Q: The target is DksA C4-type domain-containing protein.

Target sequence: MTYDRYTSIVQELTTSLQELEASRSQHPLIQQYIDDEITEVKQALNRVRDNQYGYCEMSGEEIPFDFIKMNPTCSTLHDALEWRRFGKISSYS

Starting binder: SLYSIFKKRGIKEVIGKFSEDGKDFELTVIAEEAVTDFVLFLIQKIARELARKSLEEAKEILGDNLSVSIERKDGWVTVTIIPKELLQ

All structures and outcomes here are computed predictions, not measurements. In the first trial, is the D37Y+I61L variant going to bind the target worse?

A: No, about equally in the prediction, so the starting design stays. In the binder's second helix, Tyr37 trades aspartate's contact with target Met70 for Ile9, Glu12 and Pro72. In its third helix, Leu61 meets target His27 and Ile30 as isoleucine does.

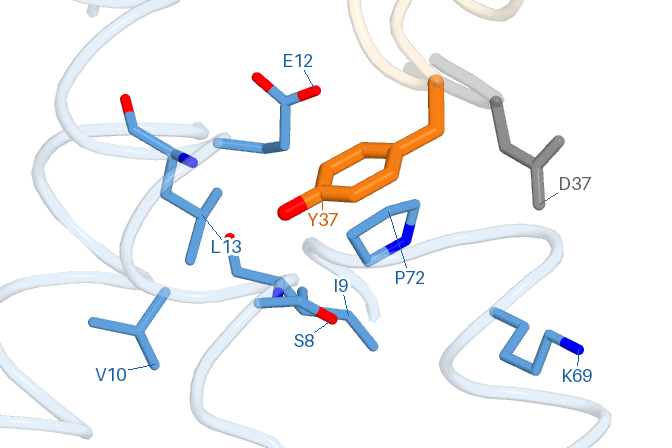
D37Y near target Ile9, Glu12 and Pro72, with the old side chain gray, the new one orange and target residues blue. Here and below, any dashes link polar atoms that lie close in one sampled model; only those that persist from model to model count as bonds in the text.

Q: What's the predicted effect of D24K+K45L on binding?

A: Negative. Binder Asp24, on the second strand, has no stable target contact, but Lys45, on the second helix, lies against target Tyr33 and forms a salt bridge with Glu37. Losing that charge may matter, though the variant cannot be reliably placed.

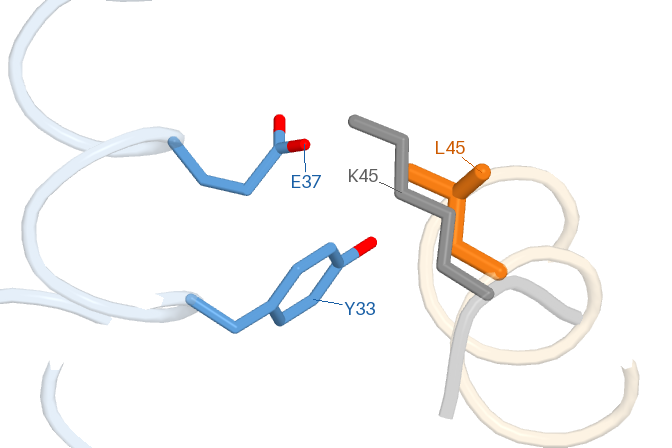
K45L beside target Tyr33 and Glu37.

Q: Tell me if E32W+K45V compromises binding.

A: Yes, predicted binding is compromised. The binder's loop residue Glu32 only grazes target Ser93, so suspicion again falls on removing Lys45. Neither mutation is isolated, and the new arrangement is uncertain.

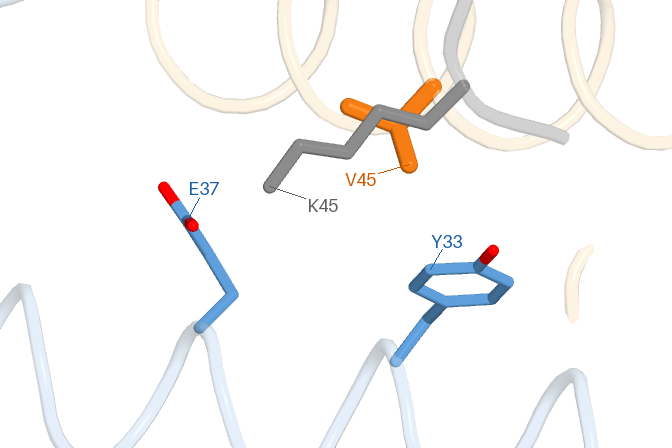
K45V beside target Tyr33 and Glu37.

Q: Is binding better after R9P+F38Y, or not?

A: No, it's predicted to be worse. Binder Arg9 pairs with target Glu19, while binder Phe38 nestles among target Ser16, Leu20, Glu37, Val41 and Thr73. Proline could disrupt the first helix and tyrosine's hydroxyl could crowd the interface, but no dependable structure settles it.

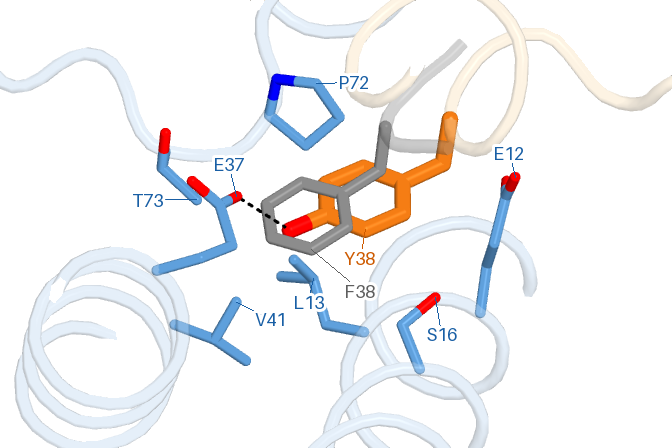
F38Y among target Ser16, Glu37, Val41 and Thr73.

Q: Evaluate the effect of E32I+F41V on affinity.

A: There is no discernible effect on predicted affinity, and the pair is not kept. Binder Phe41, on the second helix, starts against target Trp83. The variant's placement is unclear, so this is weak evidence that the ring is dispensable.

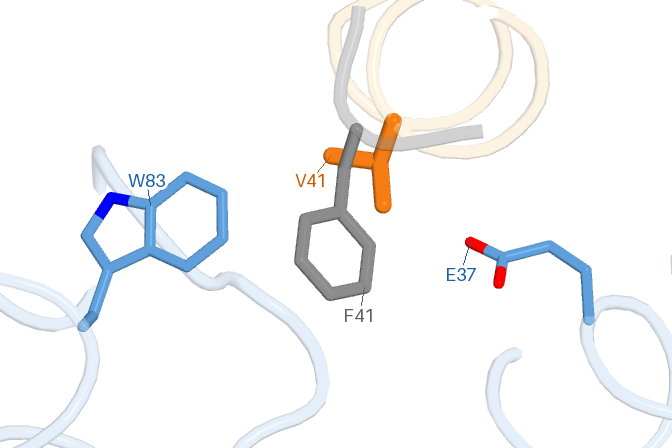
F41V near target Glu37 and Trp83.

Q: Assess whether K8Y+V35L damages binding.

A: It does; modelled binding suffers. Binder Lys8, on the first helix, forms a salt bridge with target Glu19, while binder Val35 skims target Ser91 from a loop. Tyrosine lacks lysine's charge, a plausible cost, though the new contacts are unresolved.

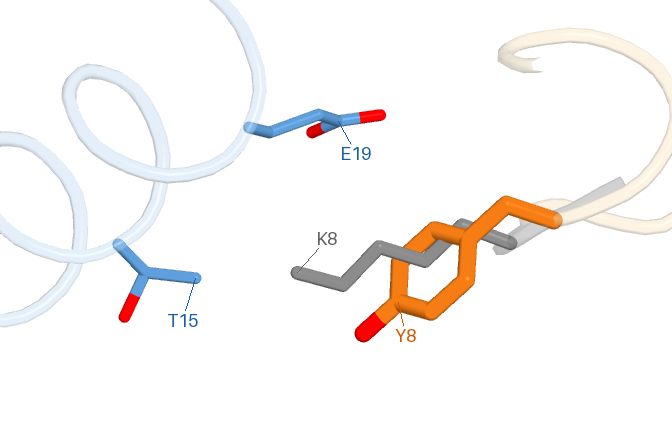
K8Y near target Thr15 and Glu19.

Q: Is the A34G+D37M variant going to bind worse?

A: No, far better by prediction, and it becomes the best design so far. Binder Met37 lies against target Glu12 and Pro72, with a backbone hydrogen bond to Glu12, where aspartate met Met70. Binder position 34 still just brushes target Ser93. A flexible, nonpolar side chain may suit this spot near a glutamate better than an acid does, though glycine could also help by freeing the loop.

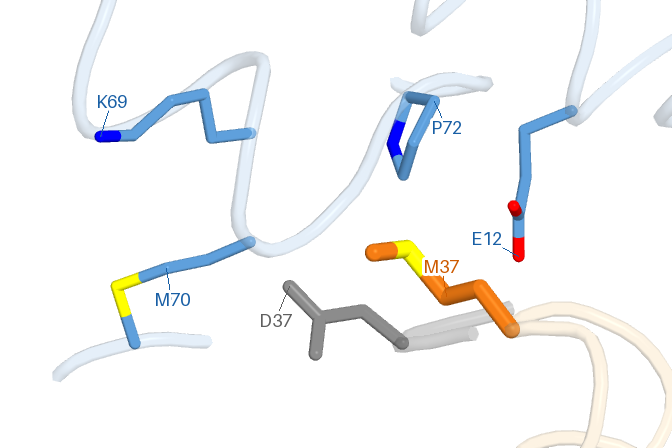
D37M among target Glu12, Met70 and Pro72.

Q: What does F38T do to predicted binding?

A: Positive, and it is carried forward. Binder Phe38 now contacts target Leu13, Ser16, Val41, Pro72 and Thr73, whereas Thr38 meets Ser16, Glu37 and Val41. A small side chain with both a hydroxyl and a methyl may fit this partly polar surface more comfortably.

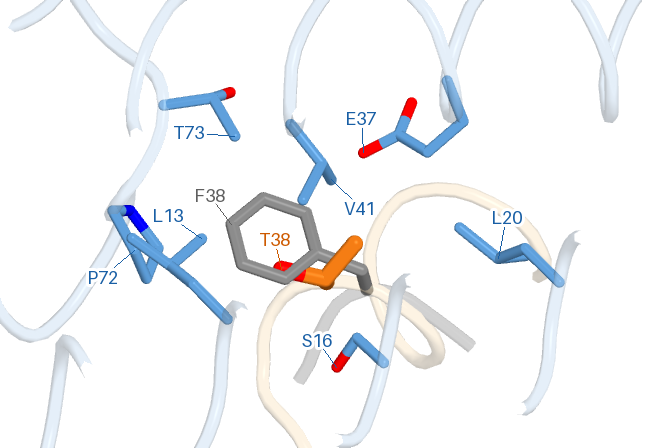
F38T among target Ser16, Glu37 and Val41.

Q: Tell me if L40Y+I61V compromises binding.

A: Yes, predicted binding is severely compromised. On the binder's second helix, Leu40 contacts target Ile89 and Ser91; tyrosine keeps only Ile89. Binder Val61 loses isoleucine's contact with target Leu29, and binder Leu27 loses target Ile89. Either mutation could be responsible.

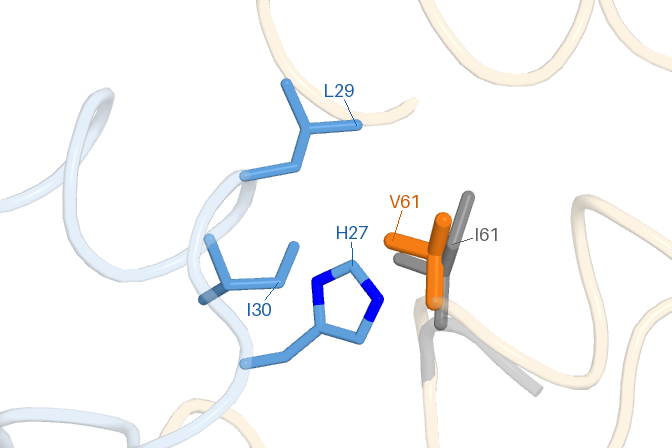
I61V beside target His27, Leu29 and Ile30.

Q: Is binding better after L40Y alone, or not?

A: No, it's predicted to be far worse than the best design so far, so this mutation suffices for a large loss. Binder Tyr40 reaches target Phe86 and hydrogen-bonds to its backbone, but binder Phe25 loses target Trp83, Ile89 and a backbone hydrogen bond to Lys88. The larger ring seems to disturb the pairing between the two proteins' strands.

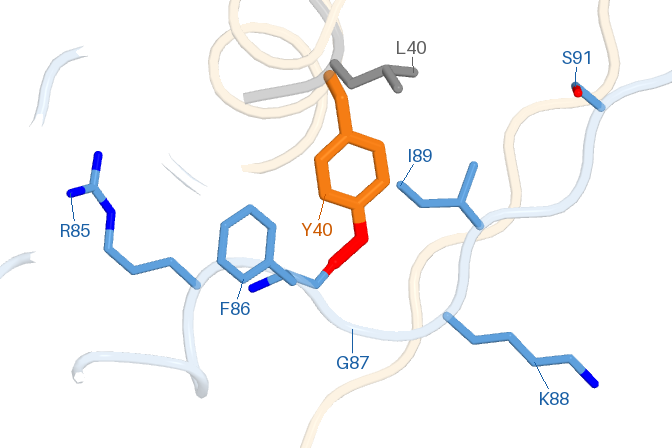
L40Y near target Phe86, Lys88, Ile89 and Ser91.

Q: Evaluate how D24R+A31S affects affinity.

A: Predicted affinity increases, and both mutations are kept. On the binder's second strand, position 24 still only grazes target Phe86, and Ser31 retains alanine's backbone hydrogen bond to target Tyr92. The contacts don't explain the gain.

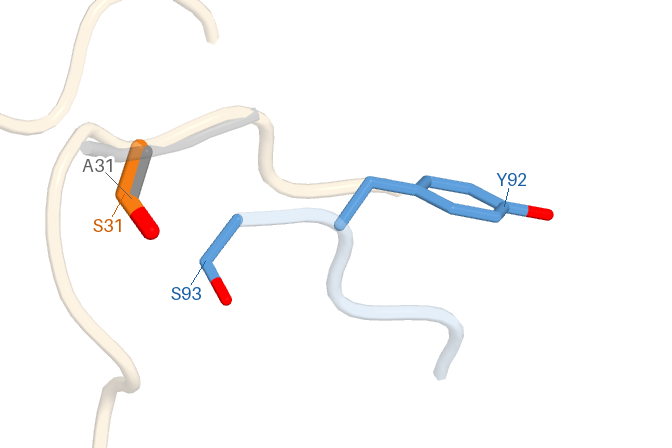
A31S beside target Tyr92 and Ser93.

Q: Assess whether I5F+T36E damages binding.

A: It does; computed binding suffers greatly. The binder's loop residue Thr36 hydrogen-bonds to target Ser16; glutamate loses that bond and sits near target Glu19, where like charges probably repel. In the binder's first helix, Phe5 makes less contact with target Ser23 than isoleucine does, and binder Ser4 loses its hydrogen bond there. Both mutations may contribute.

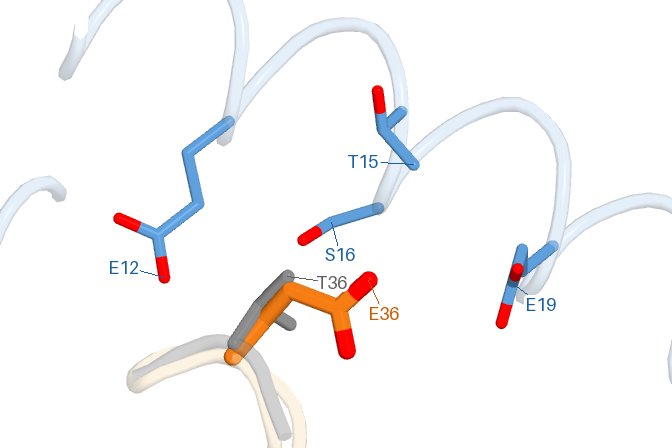
T36E near target Glu12, Ser16 and Glu19.

Q: Is the V39I+Q44L variant going to bind worse?

A: No, it's expected to bind better, and becomes the best design so far. On the binder's second helix, Val39 only skims target Ser16 and Glu19, while the longer isoleucine rests against Leu20. Binder Leu44 brushes target Ile89, where glutamine has no lasting contact. Added hydrophobic contact may explain the pair's gain.

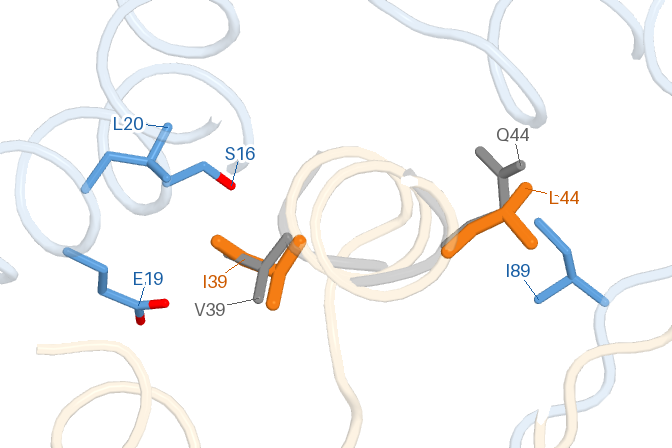
V39I+Q44L with target Ser16, Glu19, Leu20 and Ile89.

Q: What's the predicted effect of I39R+E49I, in brief?

A: Strongly negative. Binder Arg39 keeps target Leu20 and adds a salt bridge with Glu19. Further along that helix, Ile49 loses glutamate's contact with target Leu29 and its hydrogen bond to Tyr33. Binder Ser4 and Thr36 also lose hydrogen bonds, and the new bridge apparently cannot compensate.

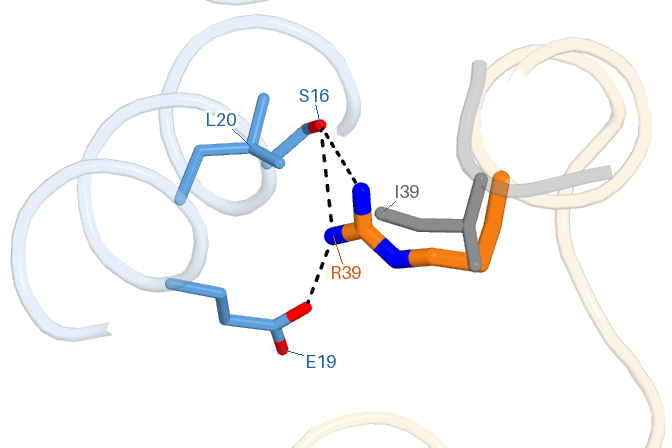
I39R near target Ser16, Glu19 and Leu20.

Q: Tell me if L40E+I61V compromises binding.

A: Yes, predicted binding falls sharply. Binder Val61 keeps isoleucine's partners this time. Binder Glu40 hydrogen-bonds to target Ser91 but puts a charge against nonpolar Ile89. That looks the likelier cause, though this trial doesn't isolate it.

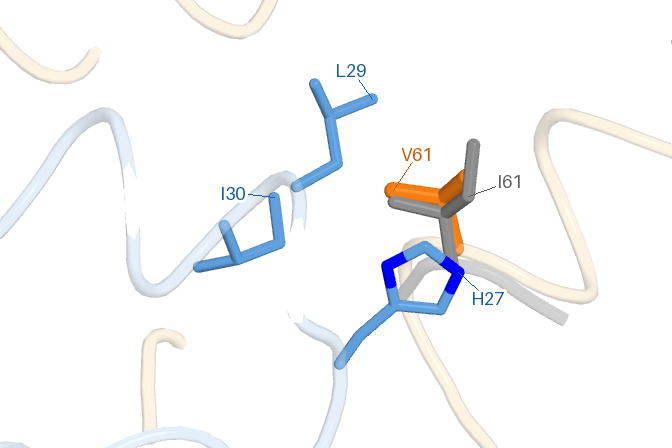
I61V with target His27, Leu29 and Ile30.

Q: Is binding better after M37L, or not?

A: No, it's far worse in the prediction. Both side chains contact target Met70 and Pro72, so their partners don't explain the drop. Perhaps unbranched methionine fits in a way that branched leucine cannot.

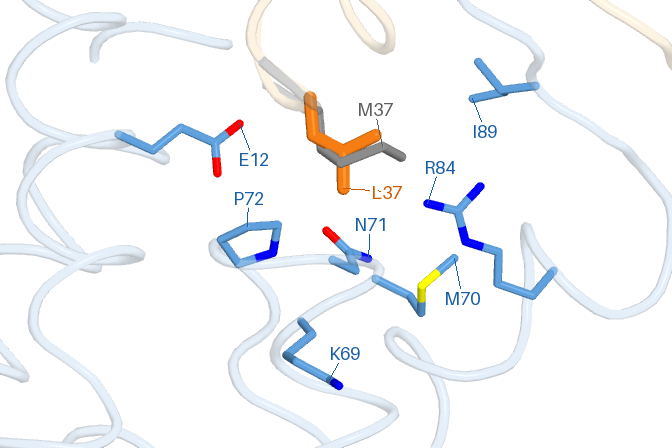
M37L near target Glu12, Met70 and Pro72.

Q: Evaluate the effect of E60Q+I61L on affinity.

A: Predicted affinity is about unchanged, so neither mutation is kept. In the binder's third helix, position 60 still grazes target His27, and Leu61 preserves contact with target His27, Leu29 and Ile30, consistent with a similarly sized hydrophobic replacement.

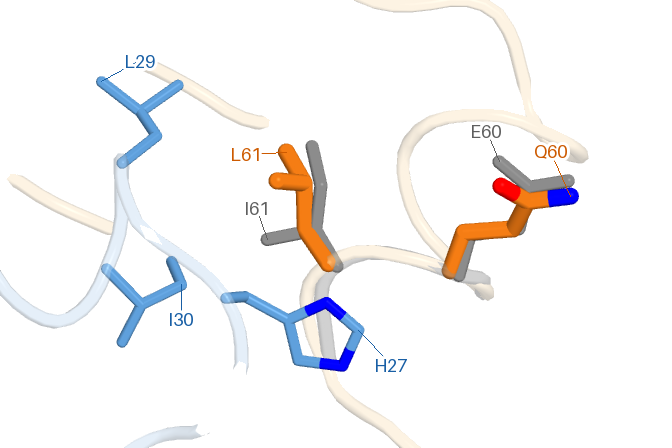
E60Q+I61L beside target His27, Leu29 and Ile30.

Q: Which design is best overall?

A: The one carrying D24R+A31S+A34G+D37M+F38T+V39I+Q44L. It is predicted to bind far better than the start, with a confidently modelled interface.

Its sequence: SLYSIFKKRGIKEVIGKFSEDGKRFELTVISEEGVTMTILFLILKIARELARKSLEEAKEILGDNLSVSIERKDGWVTVTIIPKELLQ

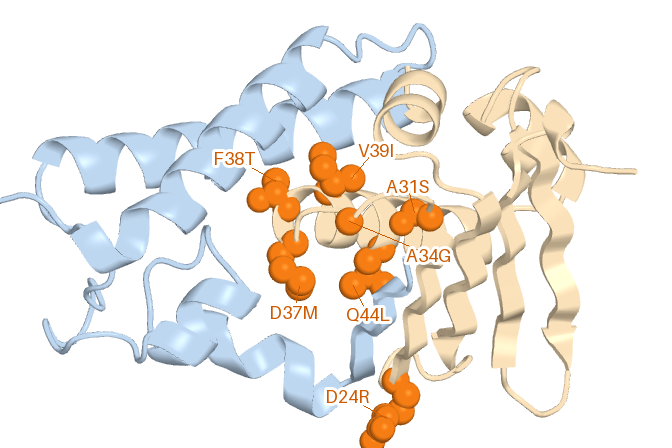
The whole final complex, with the target pale blue, the binder pale orange and side chains that differ from the start as orange spheres.

Q: What does this target want from a binder?

A: The predictions favor a binder strand, Phe25 through Ser31, whose backbone pairs with the target's from Phe86 to Tyr92, alongside a closely fitting helix. On that helix they favor methionine at 37 against target Met70 and Pro72, small threonine at 38 by target Ser16 and Glu37, and leucine at 40 on target Ile89. The binder's hydrophobic Ile39 and Leu44 are favored as a pair, as are Arg24 and Ser31. At 61, isoleucine or leucine suits target His27, Leu29 and Ile30.

They also favor keeping the binder's polar contacts, though that evidence comes from paired mutations: positive Lys8 and Arg9 near target Glu19, Lys45 by target Glu37 and Glu40, and hydrogen bonds from Thr36 to target Ser16 and from Glu49 to target Tyr33.

The clearest things to avoid in the binder are tyrosine at 40 and leucine at 37, followed less certainly by glutamate at 36 or 40 and nonpolar replacements at 45 or 49.